The target is an aminoglycoside 6-adenylyltransferase from the Terrabacteria group, or possibly one domain of it: MARRVRRPRALIEVLLDKDGIAPRLPSASDERFWVQKPTAACVDDCANEFFLSCTYVARGLLRDELLFANGVFDEIVRVELRRMLGYLAGARAGFPLNTGKRDKFLLRFLTEGERADLLATYRLDTVEAAWSALHGAMDLFERAVQETCATLAYPCPVYGAPVEGHIETLKRLGR

The starting design is a 76-residue minibinder: MEITKEQLERAIELAKEKILESLKSRGLEPSDGLRYREYVVDNQLAVFAYFVNEDGSVDLDKDEPFPGEFIYLEDL

The two are predicted to dock like this:
């Protein structure tokens, strides 16, 4: 059953990338973008920033301030979401993990469902679309942080439910 | 874990202090409309602040987002 090829796996991967879609590996910046194993505090900080920033997005949407809401979403919520997905990918595949500059390889490490859920959050061009993206991002982040913490044997922050409750309060009482 | 009433009250006060410091750093002053909402889930407290109008509705006209704090109760 030892049918494993003695050739290194790196050689096979290089042959499959004949069209040069691999990143430029000699760049001095490549290892700076690799996902390192987070501490439990890093995971908690990421979740804290993500969920609190979701309340800012919700407030902007309730004020009909679409560009403000999009700004917070893209600059904070999305950054933390992709950071957590990077931690998830590394927990699955091993740290450090090369997800590339600007996460260009991240999708390769996600399930088909996770990819679809992440990409759906890029529809922010109406208030209704932004609400859908916000709730989708929160659901995806919650699943990602739960699996990451379970895999790394970390306590899992429970920020999603309180934030959803607060957003619901803002919706109910904001008008 | 077992949380005493005194530990919970202390955690809420700490969260409110942090929220007030955050508001002040943003140039906001507390007003009569300032309200808090607390959630306890497992070993975690979440406290959110918001402002209300005279009719009790949330004042969405404030320029700053409403701050919140998460505190692990076992760290007290």
């Amino acid at each position: 059953m030892a049918r494993r090829v003695r050739r290194p796996r790196a050689l096979i991967e290089v042959l499959l990338d004949k069209d040069g879609i691999a990143p430029r590996l000699p760049s001095a910046s490549d290892e700076r973008f690799w996902v390192q194993k987070p501490t439990a505090a890093c995971v908690d900080d990421c979740a804290n920033e993500f969920f609190l920033s979701c309340t800012y997005v919700a407030r902007g949407l309730l004020r009909d301030e679409l560009l403000f809401a999009n700004g917070v979403f893209d600059e904070i919520v999305r950054v933390e979401l992709r950071r957590m997905l990077g931690y998830l990918a590394g927990a699955r595949a091993g740290f450090p993990l090369n997800t590339g500059k600007r996460d260009k390889f991240l999708l390769r490490f996600l399930t088909e469902g996770e990819r679809a859920d992440l990409l759906a959050t890029y529809r922010l061009d109406t208030v209704e679309a932004a609400w859908s993206a916000l709730h989708g991002a929160m659901d995806l982040f919650e699943r990602a942080v739960q699996e990451t913490c379970a895999t790394l044997a970390y306590p899992c922050p429970v920020y999603g439910a309180p934030v959803e409750g607060h957003i619901e309060t803002l919706k109910r009482l904001g008008r | 874990m077992e949380i005493t009433k005194e530990q919970l009250e202390r955690a809420i006060e700490l969260a409110k202090e942090k929220i007030l410091e955050s508001l002040k750093s943003r140039g906001l002053e507390p007003s009569d409309g300032l309200r808090y909402r607390e959630y306890v889930v497992d070993n975690q407290l979440a406290v959110f602040a918001y402002f209300v109008n005279e009719d009790g509705s949330v004042d969405l006209d404030k320029d700053e987002p409403f701050p919140g704090e998460f505190i692990y109760l076992e760290d007290l």

The site is mostly helical. On the target, P162, V163, G165, H166, T169 and L173 form one stretch, with loop residue V158 at one end and G174 and R175 at the other. D44, N48, L52, R59 and R63 make up another part. The binder meets this surface with its strands and loops.

All structures and outcomes here come from computation and have not been checked by experiment. Each candidate carries one or two replacements and is compared with the reference, the best design so far.

What happens when A46M and F48N are made together in the binder's second strand?

Result: The candidate is predicted to bind far more weakly. In the reference, binder A46 rests on target P162, and binder F48 covers target P162, V163 and H166. No reliable complex emerges after the change. Methionine may crowd a tight spot, and polar asparagine may cover a nonpolar patch poorly, but their effects cannot be separated.

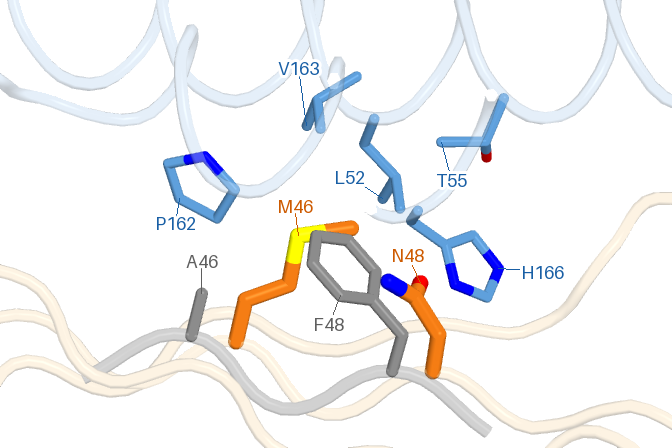
A46M and F48N beside target P162, V163 and H166, with old side chains gray, new ones orange and target residues blue. Here and below, any dashes link polar atoms that lie close in one sampled model; a bond that most other predictions lack is treated as absent in the text.

How do the loop replacements D42E and K62A affect binding?

Result: Together they are predicted to boost binding, and the candidate becomes the reference. Binder residue 42 still only grazes target V158, and binder residue 62 keeps its backbone hydrogen bond to target R59. Binder V58 loses target L170 but gains a backbone hydrogen bond with target R175, while binder L60 and F66 settle against target R175 and R59, respectively. Removing a lysine near arginines may ease repulsion, though neither replacement is tested alone.

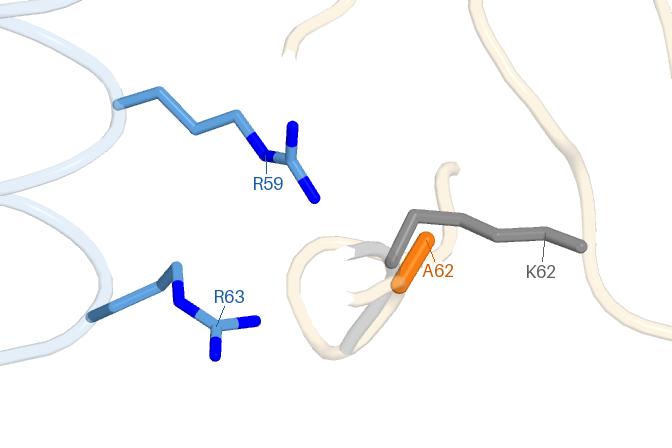
K62A with target R59 and R63.

What does reversing a loop charge with E29K do?

Result: Weaker binding is predicted. Neither glutamate nor lysine keeps a steady contact with the target, so the contacts offer no explanation. Added positive charge might be unfavorable even at a distance from this arginine-rich site.

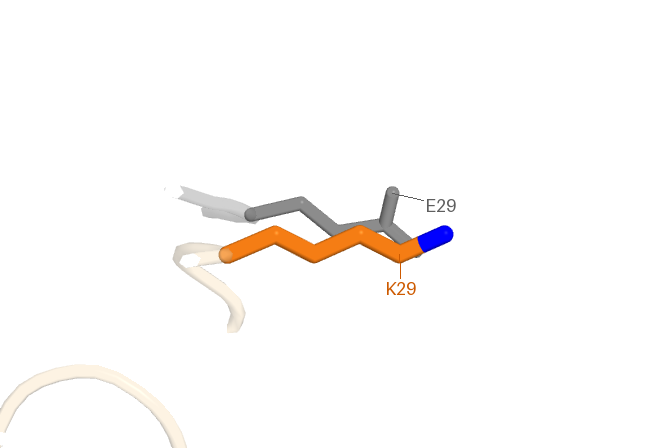
E29K, with no target residue close enough to be drawn.

Does L76F, at the binder's C terminus, make a difference?

Result: Predicted binding is about the same, and the reference stays. Neither side chain engages the target steadily, and binder L60 merely trades packing on target R175 for target R63.

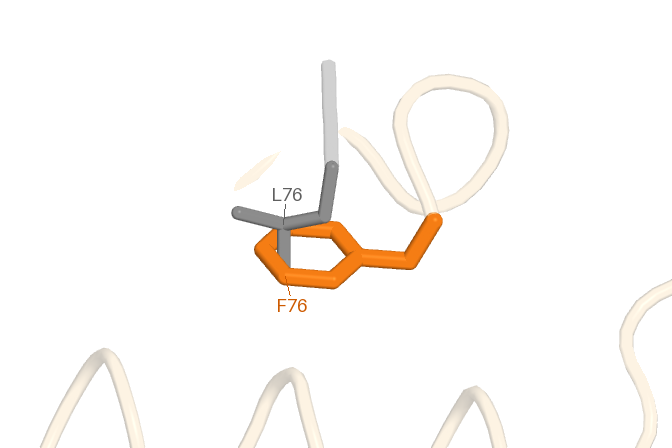
L76F, with no target residue within drawing range.

How does F70Q, in the fourth strand, fare?

Result: It is predicted to diminish binding greatly. Binder F70 lies against target N48, L52 and Y159, whereas the glutamine version has no dependable binding arrangement. A polar amide probably cannot replace the ring's broad nonpolar surface.

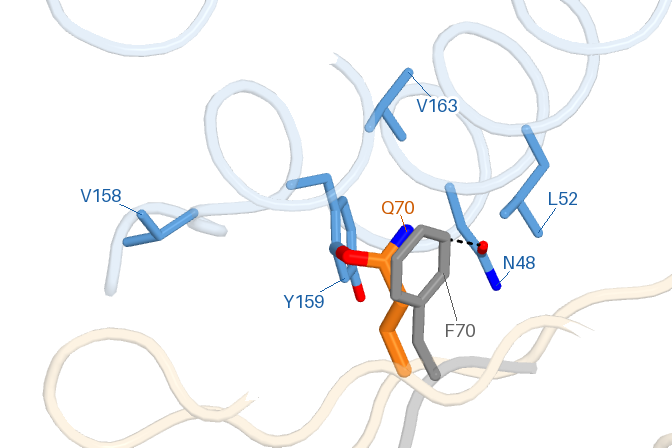
F70Q among target N48, L52, V158, Y159 and V163.

What follows from pairing A46L with N53S in the second strand?

Result: This pair is predicted to bind much more weakly, and no convincing complex forms. In the reference, binder A46 sits on target P162, while binder N53 only brushes target R175. Both candidates that enlarge residue 46 fare badly, which suggests limited room, although each carries a second replacement.

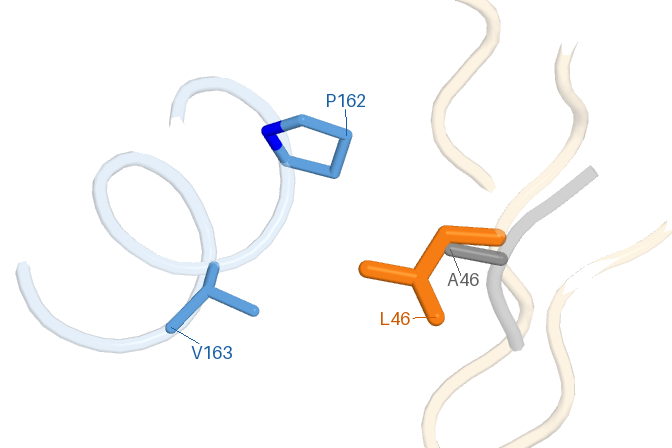
A46L next to target P162 and V163.

What is the effect of Y39R in the first strand?

Result: A large loss of binding is predicted. Binder Y39 lies across target P162, G165 and H166 and hydrogen-bonds to the backbone of the last two. With arginine, the binder cannot be placed reliably. The small glycine probably leaves room for a flat ring, a fit that a flexible, charged chain cannot reproduce.

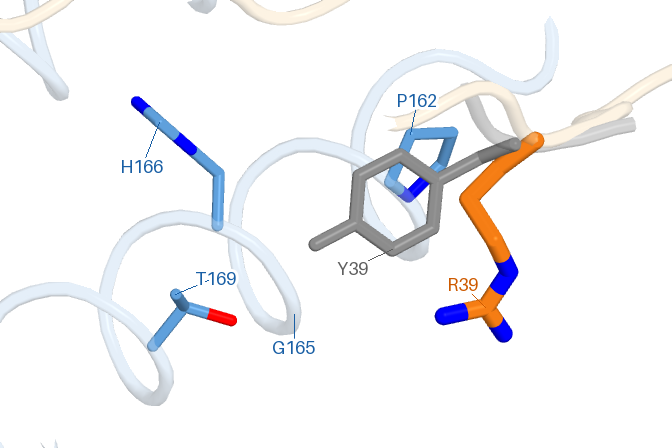
Y39R laid onto the earlier design's pose, with target P162, G165, H166 and T169.

What happens with S57A in the third strand?

Result: The candidate is predicted to bind more weakly. Binder S57 both touches and hydrogen-bonds to target R175, while alanine, lacking the hydroxyl, only skims target L173. The backbone bond between binder V58 and target R175 also disappears, so serine may help hold the end of the target chain in place.

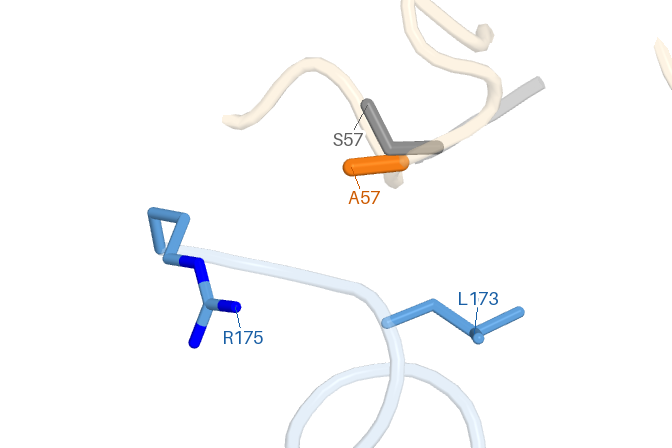
S57A beside target L173 and R175.

How does L14F, in the binder's helix, affect binding?

Result: It is predicted to diminish binding. Neither residue has a lasting target contact, yet binder V58 regains target L170 and loses its backbone bond with target R175. The larger ring may shift the binder's own packing, with indirect effects on the interface.

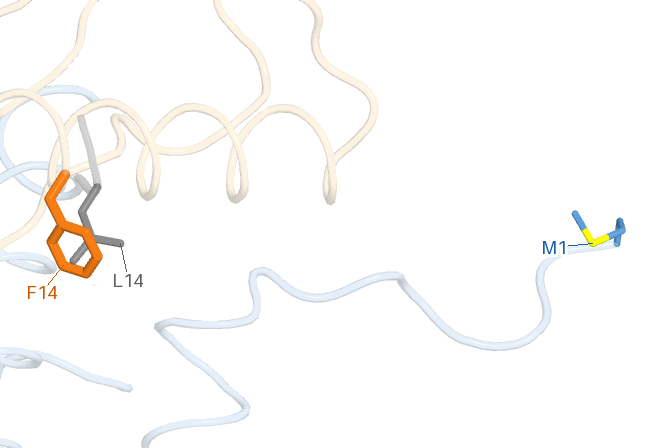
L14F with target M1.

What does the loop replacement D63W do?

Result: Binding is predicted to weaken. Binder D63 hardly reaches target R59, whereas W63 makes a backbone hydrogen bond to it. However, binder E64 loses its own bond to that arginine, and binder V58 and L60 both let go of target R175. Despite some new packing elsewhere, the bulky ring seems to unsettle the loop.

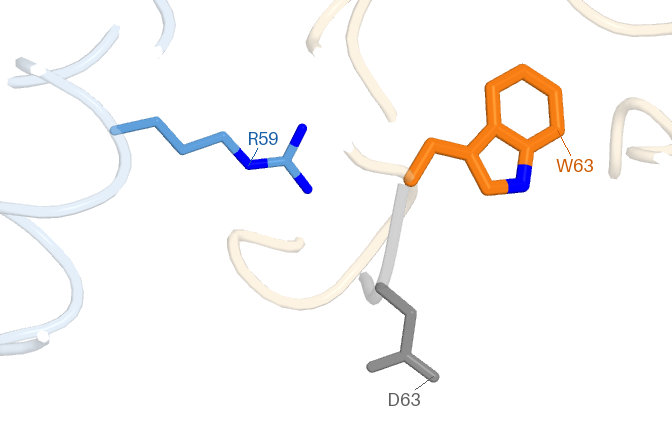
D63W with target R59, the old binder laid onto the new pose.

How does V58T, in the third strand, compare?

Result: The candidate is predicted to bind far more weakly, with no trustworthy placement on the target. Binder V58 packs against target L173 and forms backbone-to-backbone hydrogen bonds with target L173 and R175. Threonine has nearly the same shape but swaps a methyl for a hydroxyl, which suggests that this spot needs a nonpolar side chain.

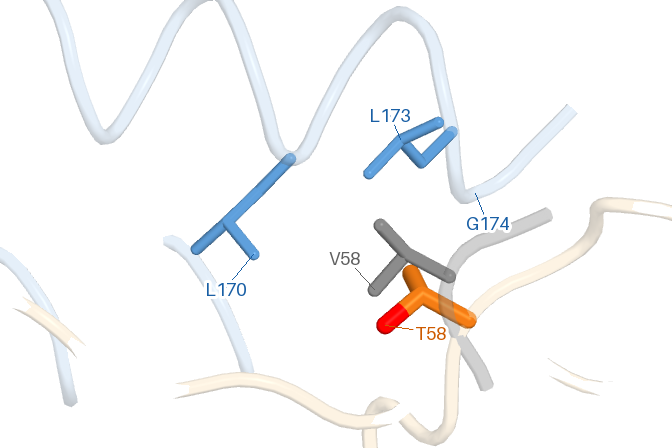
V58T near target L170, L173 and G174.

What does the loop replacement D63N do?

Result: It is predicted to bind far more tightly and becomes the reference, retaining D42E and K62A. The contacts do not explain this: the faint touch on target R59 disappears, and binder R37 stops packing on target T169. Losing the charge cannot be the whole reason, since tryptophan is also neutral. A small neutral residue may suit the loop's shape.

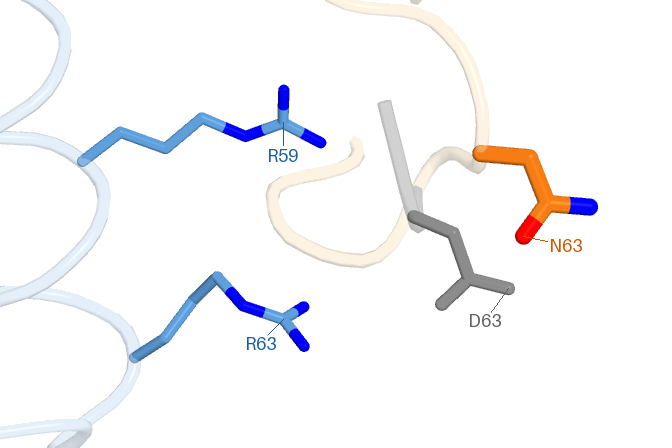
D63N with target R59 and R63.

What is the effect of G68W in the fourth strand?

Result: It is predicted to diminish binding sharply. Binder G68 barely reaches target L52, while tryptophan packs on target F51, L52 and V163. Other contacts shift too, and the losses include binder Q44 on target P157, binder Y50 on target H166, and the salt bridge from binder D55 to target R175. The ring may gain its contacts by displacing the rest of the binder.

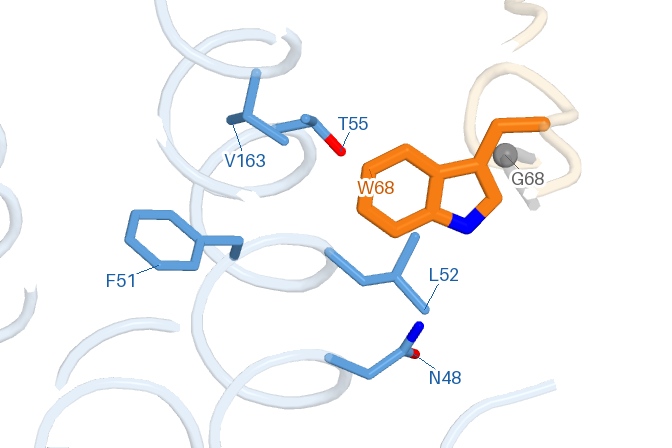
G68W among target N48, F51, L52, T55 and V163.

How do the loop replacements E29K and L60I fare together?

Result: Much weaker binding is predicted. Binder residue 29 again has no steady target contact. Binder I60 keeps leucine's backbone bonds and its packing on target L62, G174 and R175, and adds packing on target R63, but binder Y50 leaves target H166. These small changes do not account for the large drop. E29K was unfavorable alone in an earlier reference, so L60I cannot take all the blame.

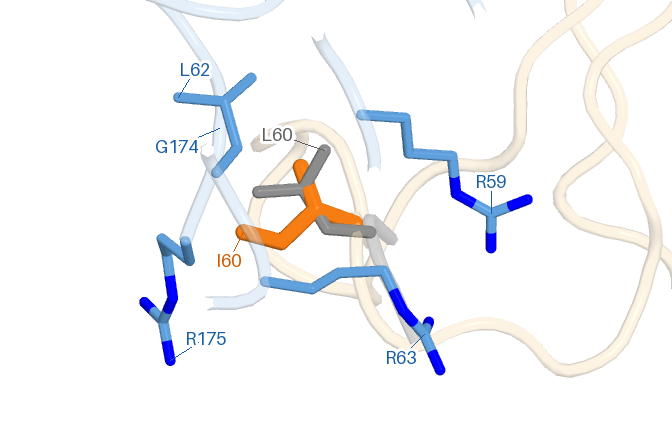
L60I with target R59, L62, R63, G174 and R175.

What happens when F66L, in a loop, is combined with F70M?

Result: The pair is predicted to diminish binding greatly, leaving no credible complex. In the reference, binder F66 rests on target R59 and L170, and binder F70 on target N48, L52 and Y159. Both new side chains are hydrophobic, so ring shape and size may matter, though the two effects cannot be told apart.

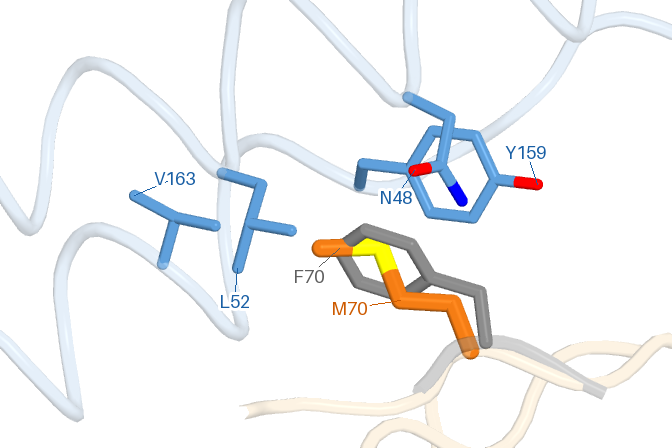
F70M beside target N48, L52, Y159 and V163.

How do the loop replacements G33R and L60I fare together?

Result: This candidate is predicted to bind far more weakly. Binder residue 33 has no stable target contact before or after. Binder I60 keeps leucine's packing but loses the backbone bond to target R59. Despite two gains elsewhere, binder V41 leaves target P162 and binder Y50 leaves target H166. Isoleucine's branch near the backbone may strain the loop, but both L60I candidates also add positive charge, so the cause remains uncertain.

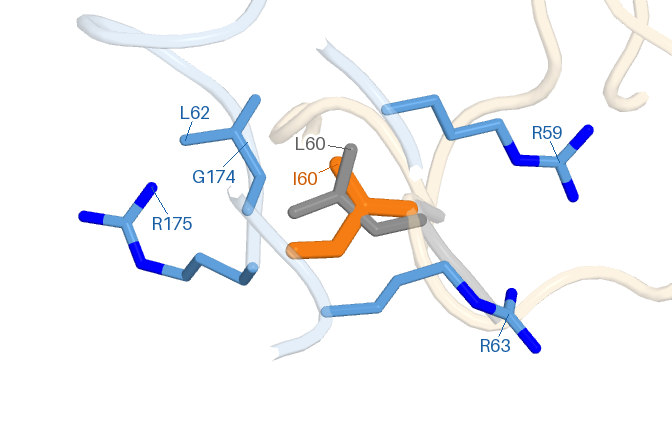
L60I amid target R59, L62, R63, G174 and R175.

The best design overall carries D42E, K62A and D63N, and is predicted to bind far more tightly than the start: MEITKEQLERAIELAKEKILESLKSRGLEPSDGLRYREYVVENQLAVFAYFVNEDGSVDLDANEPFPGEFIYLEDL

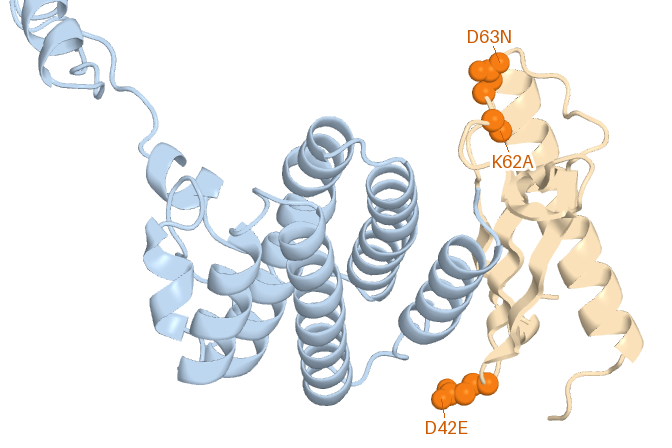
The final complex, with the target pale blue, the binder pale orange and side chains that differ from the start as orange spheres.

For this target, the predictions favor aromatic binder residues on the helical surface: Y39 over target P162 and G165, and F70 against target N48, L52 and Y159. Paired replacements also point, less firmly, to keeping binder F48, F66, L60 and the small A46. Near the target's C terminus, the predictions favor nonpolar binder V58 against target L173, with its backbone bonded to target R175 and binder S57 alongside. In the binder loop facing target R59 and R63, they favor asparagine at 63 and possibly alanine at 62, with binder D61 providing a salt bridge to target R63.

They disfavor polar side chains at binder positions 39, 58 and 70 in place of the ring or nonpolar group, tryptophan at 63 or 68, phenylalanine at 14, and probably added positive charge. A new contact does not by itself improve predicted binding, especially when established ones are lost.